An arginine on one helix of the target, a bacterial XRE family transcriptional regulator, stands out at this site: the starting antibody Fv both packs against it and hydrogen-bonds to it.

Target: MPKKPPDSPILDARYWKLMKRVAANIKRVRSERRLTQEDMLSLGFERRWFQRIESGTYSVSLPTLDRLARAFKVDVSEFFHP

Starting Fv: VH: QVQLVQSGAEVKKPGSSVKVSCKASGGRISFLLISWVRQAPGQGLEWMGWIIAVYDTTNYAQKFQGRVIITADESSNTAYMELNSLKSEDTAVYYCAKGHLYIPPDDGYAMYNYIEIWGQGTMVTVSS VL: DIVLTQTPLSLPVSLGDQASISCRSSQSVVDSDGDSWLHWYLQKPGQSPKLLIYKASNRASGVPDRFSGSGSGTDFTLKISRVEAEDLGVYFCSQSDPYMRVTFGAGTKLELK

Predicted starting complex, target first:
Amino acid sequence: MPKKPPDSPILDARYWKLMKRVAANIKRVRSERRLTQEDMLSLGFERRWFQRIESGTYSVSLPTLDRLARAFKVDVSEFFHP
Amino acid sequence: QVQLVQSGAEVKKPGSSVKVSCKASGGRISFLLISWVRQAPGQGLEWMGWIIAVYDTTNYAQKFQGRVIITADESSNTAYMELNSLKSEDTAVYYCAKGHLYIPPDDGYAMYNYIEIWGQGTMVTVSS
Amino acid sequence: DIVLTQTPLSLPVSLGDQASISCRSSQSVVDSDGDSWLHWYLQKPGQSPKLLIYKASNRASGVPDRFSGSGSGTDFTLKISRVEAEDLGVYFCSQSDPYMRVTFGAGTKLELK
């Protein structure tokens, strides 16, 4: 099971709005590349964890974004589109 | 279910190279963790390396660094292991294997695996 | 590299016996979630190895419940509650470190007395 994020003042509503934007972009790029959630399981992403990434309820790390960018064959900036 | 079928037995001379193929069915080779493990006659298992083609990533055991090249070809759904500068002690059965890959959610640098499915093995004999 | 030490190297048994095989790692094989990345394979005569136990205690699909794995950290045990003829062969433990480097134990040959 993924761990809860630490309790922190910087992880506020503005931060989670950013995570929602990043999550939406991850889902968009995955769909454009025709990658399934089952493909993500094969690439090592546990099912519930990846669902939380794409729903914007998980605080993704830069190394995780880099792995996704490699898998999707995009620059990591693609995950930050407004 | 993924299946792995390897190329046939080979007899090689010292100093030459061998390239063993591993054709996957039931899955796309680019999305599989493919490992190579060898076993000399009467001996244990020795990990040689792995490839995850979609991540553009390979890793080789230190013993084989510089002598082994592991590749994958998406169009033929086949992985390859090439071992160069063969010696008699390279006589072994060479296995390809599909692994289960795991990334811990809170540690973005770590990756773990275990082998799920083994190919049938390819005997490579190196003799003068 | 993490070294795995299996004991015994040869284990003669009679059918119906309980068998116990030990694997000790030179370093902890525990991930950040507390899971041990220590696995067991069975290689029957003339065959490829087959996954038996993954992550110390989880049986692979189709593996009978007479096989059980236990241990954490550095000391691991595989037990067979009642040995059957199809259980004969060589048992290997294996580990993955956080960089996916893999090592194997030397193997334990389970054979008839």
């Amino acid at each position: 099971m993924p761990k809860k994020p630490p309790d922190s003042p910087i992880l506020d509503a503005r931060y989670w709005k950013l995570m929602k934007r990043v999550a939406a972009n991850i889902k968009r790029v995955r769909s454009e590349r025709r990658l399934t959630q089952e493909d993500m399981l094969s690439l090592g992403f546990e099912r519930r964890w990846f669902q939380r990434i794409e729903s914007g309820t998980y605080s993704v790390s830069l190394p995780t974004l880099d792995r996704l960018a490699r898998a999707f064959k995009v620059d990591v900036s693609e995950f930050f589109h407004p | 279910q993924v299946q792995l079928v390897q190329s046939g037995a080979e007899v090689k001379k010292p100093g030459s190279s061998v390239k063993v193929s591993c054709k996957a069915s039931g899955g796309r080779i680019s999305f599989l963790l493919i490992s190579w493990v060898r076993q000399a006659p009467g001996q244990g298992l020795e990990w040689m390396g792995w490839i995850i083609a979609v991540y553009d990533t390979t890793n080789y055991a230190q013993k084989f660094q510089g002598r082994v090249i592991i590749t994958a070809d998406e169009s033929s759904n086949t992985a390859y292991m090439e071992l160069n500068s063969l010696k008699s002690e390279d006589t072994a059965v060479y296995y390809c294997a599909k692994g289960h890959l795991y990334i811990p959610p809170d540690d973005g640098y770590a990756m773990y695996n275990y082998i799920e499915i083994w190919g049938q093995g390819t005997m490579v004999t190196v003799s003068s | 590299d993490i070294v795995l030490t299996q004991t015994p190297l040869s284990l003669p048994v009679s059918l119906g016996d309980q068998a116990s095989i030990s694997c000790r790692s030179s370093q902890s094989v525990v991930d950040s979630d507390g899971d041990s990345w220590l696995h067991w394979y069975l290689q029957k005569p003339g065959q490829s190895p087959k996954l038996l136990i993954y992550k110390a205690s989880n049986r692979a699909s189709g593996v009978p419940d007479r096989f059980s794995g236990s241990g954490s950290g550095t000391d691991f045990t595989l037990k067979i509650s009642r040995v059957e003829a199809e259980d004969l062969g060589v048992y290997f433990c294996s580990q993955s470190d956080p960089y996916m480097r893999v090592t194997f134990g030397a193997g334990t040959k389970l054979e008839l007395k």

All structures and outcomes here are computed, not measured, with each effect inferred by comparing predicted interfaces. HC and LC mark the binder's heavy and light chains, each numbered sequentially. The parent sequence is the best design so far and changes only when a mutant beats it.

## Mutant 1

Q: HC P104, in CDR-H3, grazes target W49. With P to I at position 104, is predicted binding tightened or loosened?

A: Seemingly neither. Isoleucine finds no lasting partner. New packing elsewhere, on target L41 and E46, may offset lost backbone hydrogen bonds to target R67.

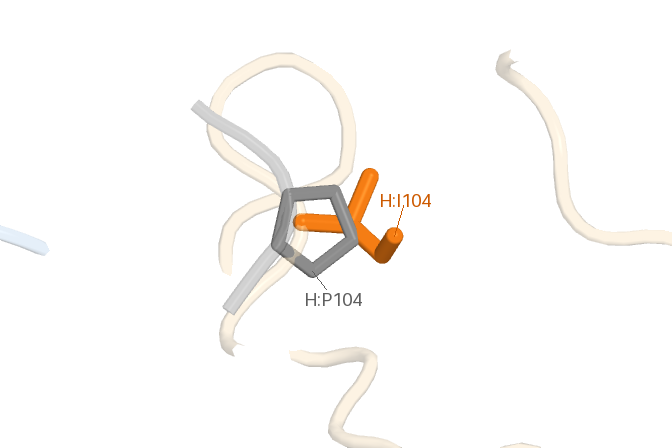
HC P to I at position 104, old side chain gray and new orange, with no target residue (blue in other close-ups) near enough to draw. Only one of the repeated predictions is pictured each time, with dashes for its possible hydrogen bonds; some don't hold up in repeat predictions, and the text doesn't count them.

## Mutant 2

Q: In CDR-H2, HC V54 touches target L43, A71 and K73, while HC Y55 touches target L43, R67 and A71. Does V to Y at position 54, with Y to N at position 55, strengthen or weaken the modelled complex?

A: It does neither. Asparagine only brushes target R70, but the new tyrosine adds target L35, and HC Y109 hydrogen-bonds to target D66, possibly compensating.

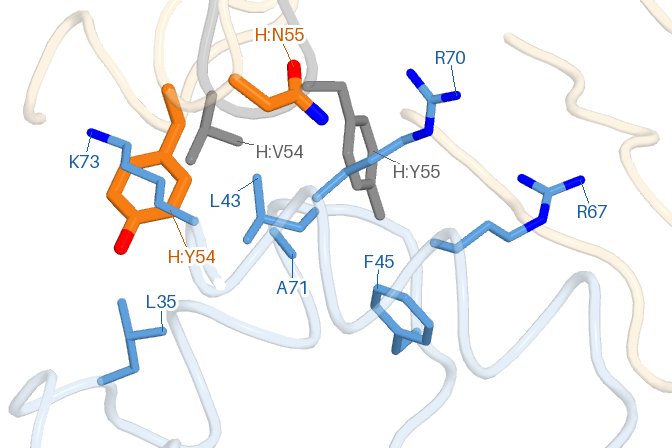
The HC Y54 and N55 swaps with target L35, L43, R70 and A71.

## Mutant 3

Q: HC Y102, in CDR-H3, skims target G44. Give me a call on Y to Q at position 102: keep, cut, or indifferent?

A: Keep; predicted binding improves, making this the parent sequence. Glutamine is just as peripheral, so local contacts do not explain the gain, though HC Y109 acquires a hydrogen bond to target D66.

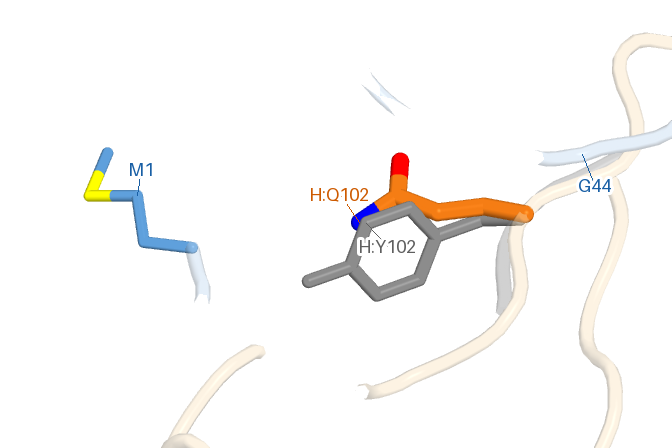
HC Y to Q at position 102, near target M1 and G44.

## Mutant 4

Q: HC V54 rests on target L43 and A71, its backbone hydrogen-bonded to target K73. Where does V to T at position 54 land relative to the parent sequence?

A: Above it in the prediction, so the swap stays. The contacts are unchanged. Threonine has valine's shape, and its hydroxyl may better suit a partly exposed spot.

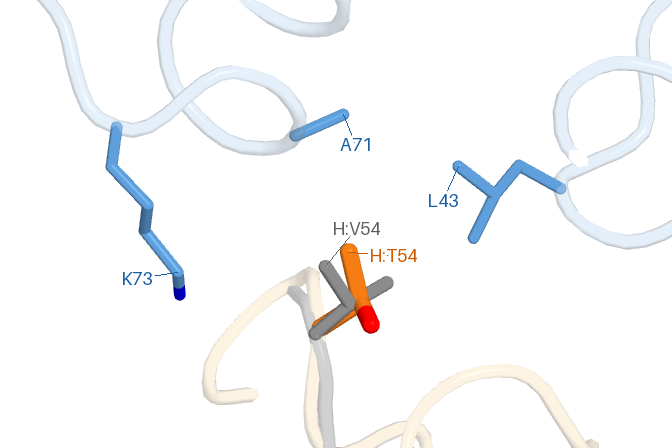
HC V to T at position 54, with target L43, A71 and K73.

## Mutant 5

Q: HC I103, in CDR-H3, nestles against target G44, F45, W49 and R67, with a backbone-to-backbone hydrogen bond to that glycine. True or false: I to L at position 103 would favor predicted binding.

A: False; it is expected to disfavor binding. Leucine keeps those contacts, but HC P105 leaves target P2 and HC M111 leaves target R67. Different branching may nudge the loop.

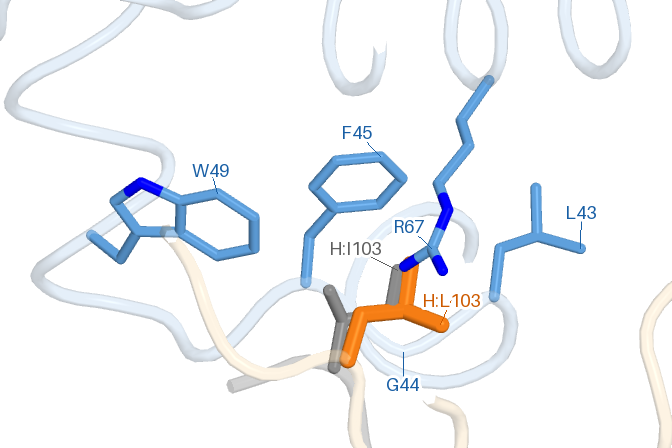
HC I to L at position 103, with target G44, F45, W49 and R67.

## Mutant 6

Q: HC Y55 lies against target L43, R67, R70 and A71 and hydrogen-bonds to that leucine's backbone. HC Y109, in CDR-H3, contacts target P63, D66 and R67. Is Y to L at position 55, with Y to D at position 109, predicted to bind more strongly?

A: No, the model has it binding far more weakly. Leucine loses the hydrogen bond and target R67, while aspartate loses target P63 and D66. Either swap could be responsible.

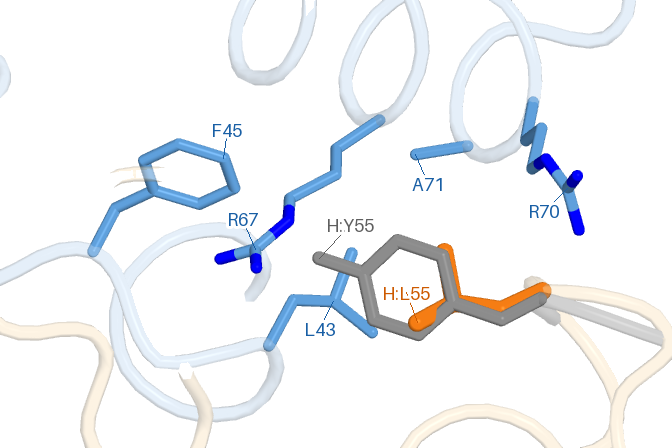
HC Y to L at position 55, with target L43, R67, R70 and A71.

## Mutant 7

Q: HC F31, in CDR-H1, covers target L35, D39 and L43, a leucine that HC Y55 also holds. With F to L at position 31 and Y to K at position 55, is predicted binding tightened or loosened?

A: Greatly loosened, by the look of it. HC L31 misses target L35, and lysine hardly reaches the target, perhaps repelled by its arginines. The two effects cannot be separated.

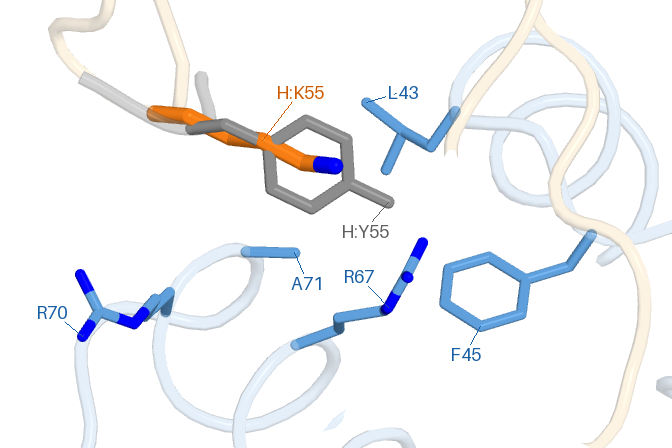
HC Y to K at position 55, with target L43, R67 and R70.

## Mutant 8

Q: HC Y55 spans target L43, R67, R70 and A71. Does Y to E at position 55 alone strengthen or weaken the modelled complex?

A: It weakens it sharply. Glutamate forms a salt bridge with target R67 but abandons target L43, and HC Y109 and A110 lose their backbone bonds to the arginine. Charge pairing apparently cannot replace the ring and hydroxyl.

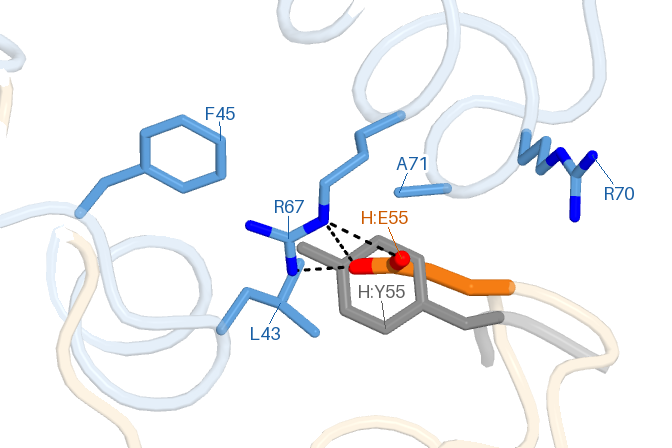
HC Y to E at position 55, with target L43, R67 and R70.

## Mutant 9

Q: HC L101, in CDR-H3, leans on target L43 and G44. Where does L to N at position 101 land relative to the parent sequence?

A: Far below it, as computed. Asparagine only brushes target L41 and G44, and the binder shifts its pose. A polar amide is probably a poor partner for this nonpolar patch.

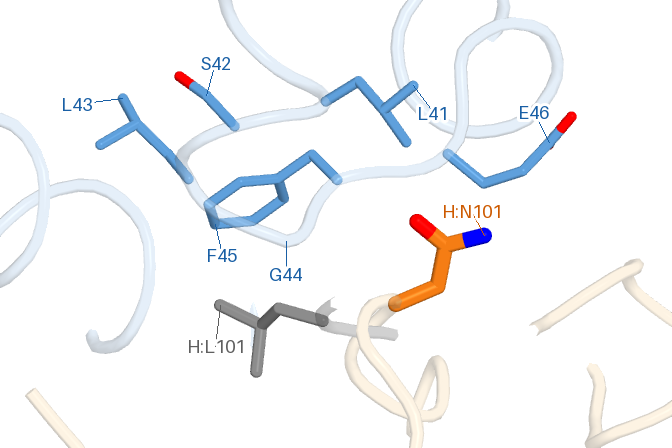
HC L to N at position 101, with target L41, L43 and G44.

## Mutant 10

Q: HC I103 touches target G44, F45, W49 and R67, and nearby HC P105 meets target P2 and W49. True or false: I to V at position 103, with P to F at position 105, would favor predicted binding.

A: False; weaker binding is expected. The shorter valine loses target F45, while phenylalanine adds target M1 and E46. Lost packing or lost proline rigidity may outweigh the extra contacts.

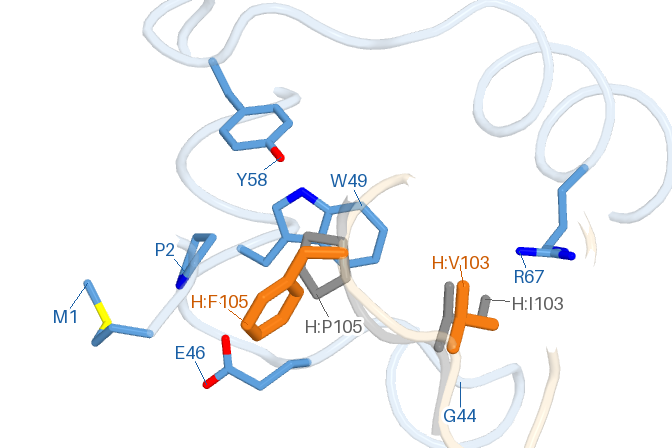
The HC V103 and F105 swaps with target M1, P2, E46 and W49.

## Mutant 11

Q: HC T54 contacts target L43, A71 and K73, and HC Y109 contacts target P63, D66 and R67. Is T to I at position 54, with Y to R at position 109, predicted to bind more strongly?

A: No, computed binding is much weaker. Isoleucine keeps threonine's partners, though HC Y55 slips off target A71. Arginine gives up target P63 and D66 and sits near target R70. Repulsion is plausible, but neither swap is isolated.

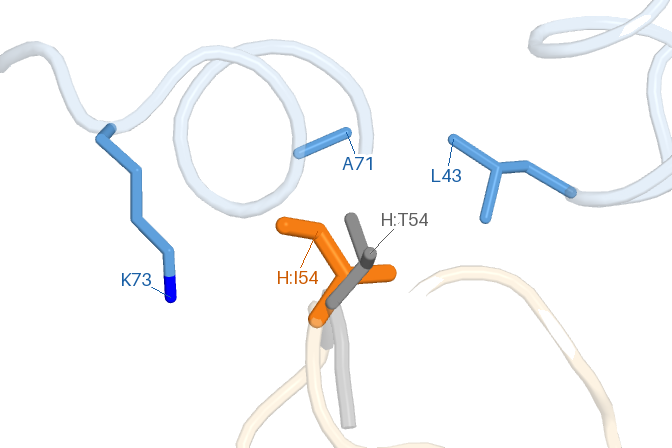
HC T to I at position 54, with target L43, A71 and K73.

## Mutant 12

Q: HC Q102 grazes target G44, and HC P105 sits against target P2 and W49. Give me a prediction for Q to L at position 102 with P to F at position 105: is binding tightened or loosened?

A: Greatly loosened, in the model. Leucine stays peripheral, and phenylalanine loses target W49 and nearly loses target P2. Both mutants with HC F105 fall behind, hinting that proline fits better, though each carries another swap.

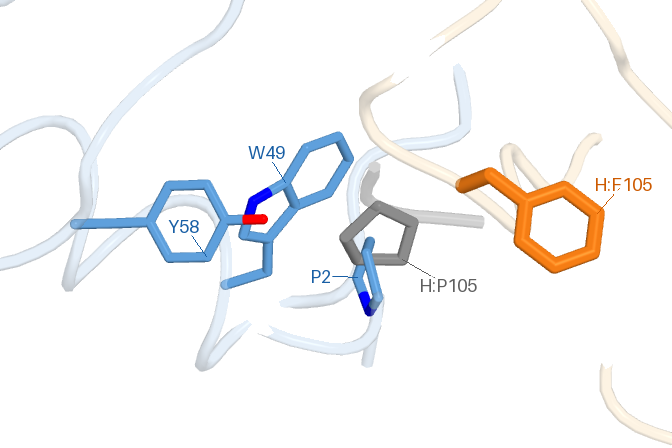
HC P to F at position 105, with target P2, W49 and Y58.

## Mutant 13

Q: HC A53, in CDR-H2, skims target K73, while LC D33, in CDR-L1, has no stable partner on the target. Does A to W at position 53, with D to Y at position 33, strengthen or weaken the modelled complex?

A: It strengthens it, and both swaps join the parent sequence. LC Y33 settles on target P2 and HC D106 on target Y58, while tryptophan still only skims the lysine. Added packing may help, but neither swap can claim sole credit.

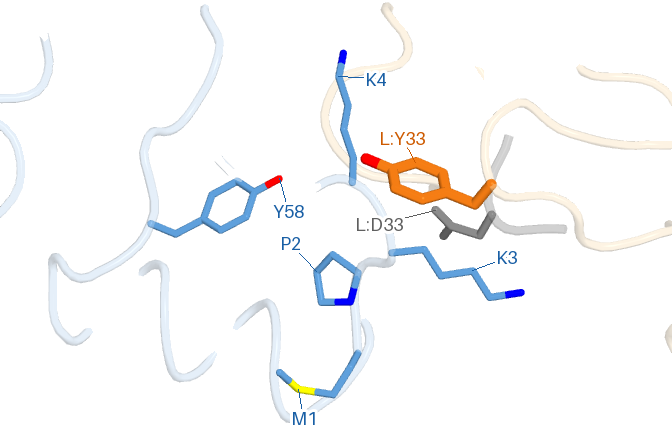
LC D to Y at position 33, with target P2, K3, K4 and Y58.

## Mutant 14

Q: HC T57, in CDR-H2, brushes target R70, as HC Q102 does target G44. Give me a call on T to E at position 57 with Q to Y at position 102: keep, cut, or indifferent?

A: Keep both; predicted binding improves. Glutamate forms salt bridges with target R67 and R70, and HC W53 now lies against target K73, although CDR-H3 loses its backbone bonds to target R67. The restored tyrosine stays peripheral. Charge pairing is the likely benefit, but it is not tested alone.

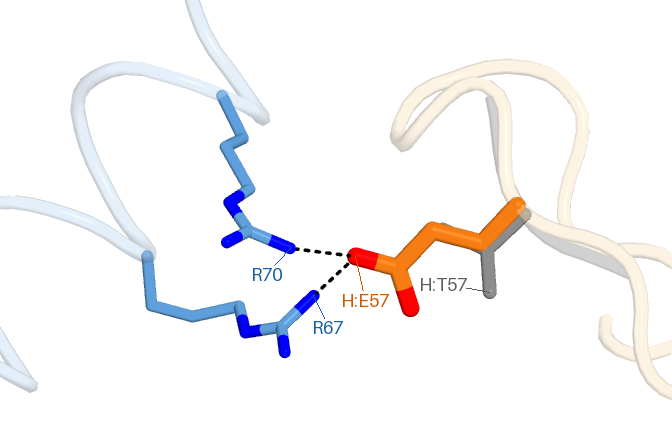
HC T to E at position 57, with target R67 and R70.

## Mutant 15

Q: HC Y55 still spans target L43, R67, R70 and A71, and HC Y109 now touches target P63 and D66. Where does Y to L at position 55, with Y to D at position 109, land relative to this parent sequence?

A: Below it, by prediction. Leucine retains only target A71, aspartate makes just a backbone bond to target R67, and HC E57 loses its bridge to that arginine. At least one tyrosine evidently still matters.

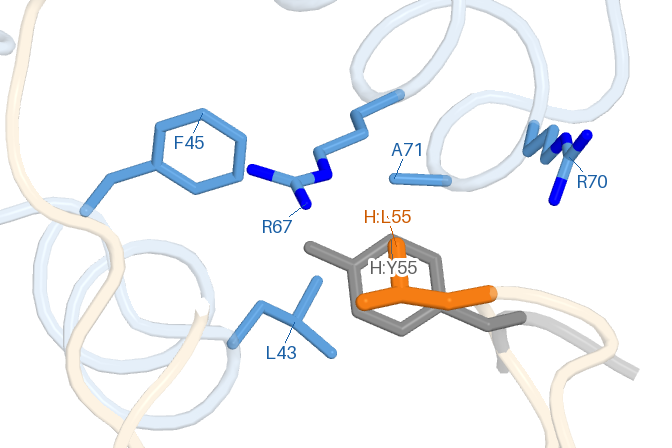
HC Y to L at position 55, with target L43, R67 and A71.

## Mutant 16

Q: HC I103 hydrogen-bonds to the target G44 backbone and presses on target F45, W49 and R67. True or false: I to P at position 103 would favor predicted binding.

A: False; much weaker binding is expected. Proline touches only target G44 and W49, and the hydrogen bond is gone. Its missing backbone NH and shorter reach probably both contribute.

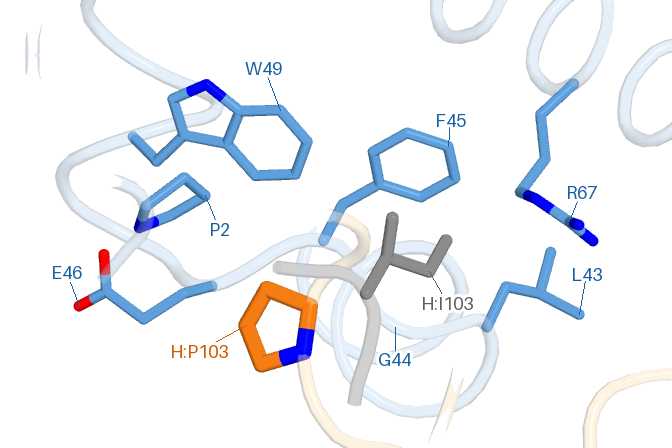
HC I to P at position 103, with target G44, F45, W49 and R67.

## What the target wants

The best design is mutant 14, predicted to bind far better than the start. It carries HC W53, T54 and E57 and LC Y33, with HC position 102 back at tyrosine.

Final Fv: VH: QVQLVQSGAEVKKPGSSVKVSCKASGGRISFLLISWVRQAPGQGLEWMGWIIWTYDETNYAQKFQGRVIITADESSNTAYMELNSLKSEDTAVYYCAKGHLYIPPDDGYAMYNYIEIWGQGTMVTVSS VL: DIVLTQTPLSLPVSLGDQASISCRSSQSVVDSYGDSWLHWYLQKPGQSPKLLIYKASNRASGVPDRFSGSGSGTDFTLKISRVEAEDLGVYFCSQSDPYMRVTFGAGTKLELK

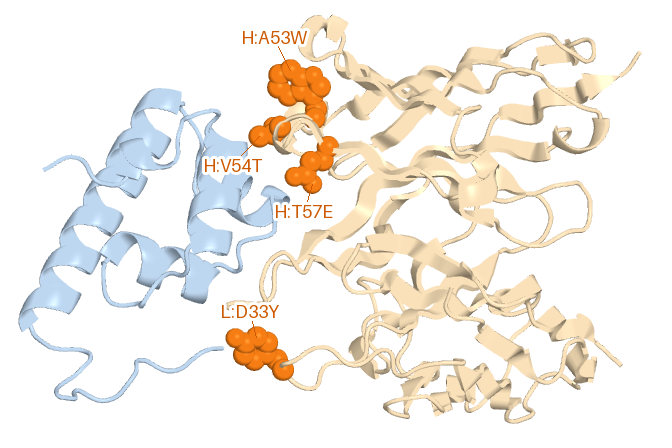
The final complex, target pale blue and binder pale orange, with side chains that differ from the start as orange spheres.

The predictions favor nonpolar cover for target L43, G44, F45 and W49, supplied by leucine at HC 101 and by isoleucine, with its backbone hydrogen bond, at HC 103. They favor tyrosine at HC 55, linking target L43 to the arginine-bearing helix, and threonine beside it at HC 54. With less certainty, since the evidence comes from paired swaps, they favor an acid at HC 57 facing target R67 and R70, proline at HC 105, and aromatic rings at HC 31, 53 and 109 and LC 33.

They argue against charge at HC 55, a polar residue at HC 101, reshaping HC 103, and probably either charge at HC 109. A salt bridge appears most useful here when it adds to the packing already in place.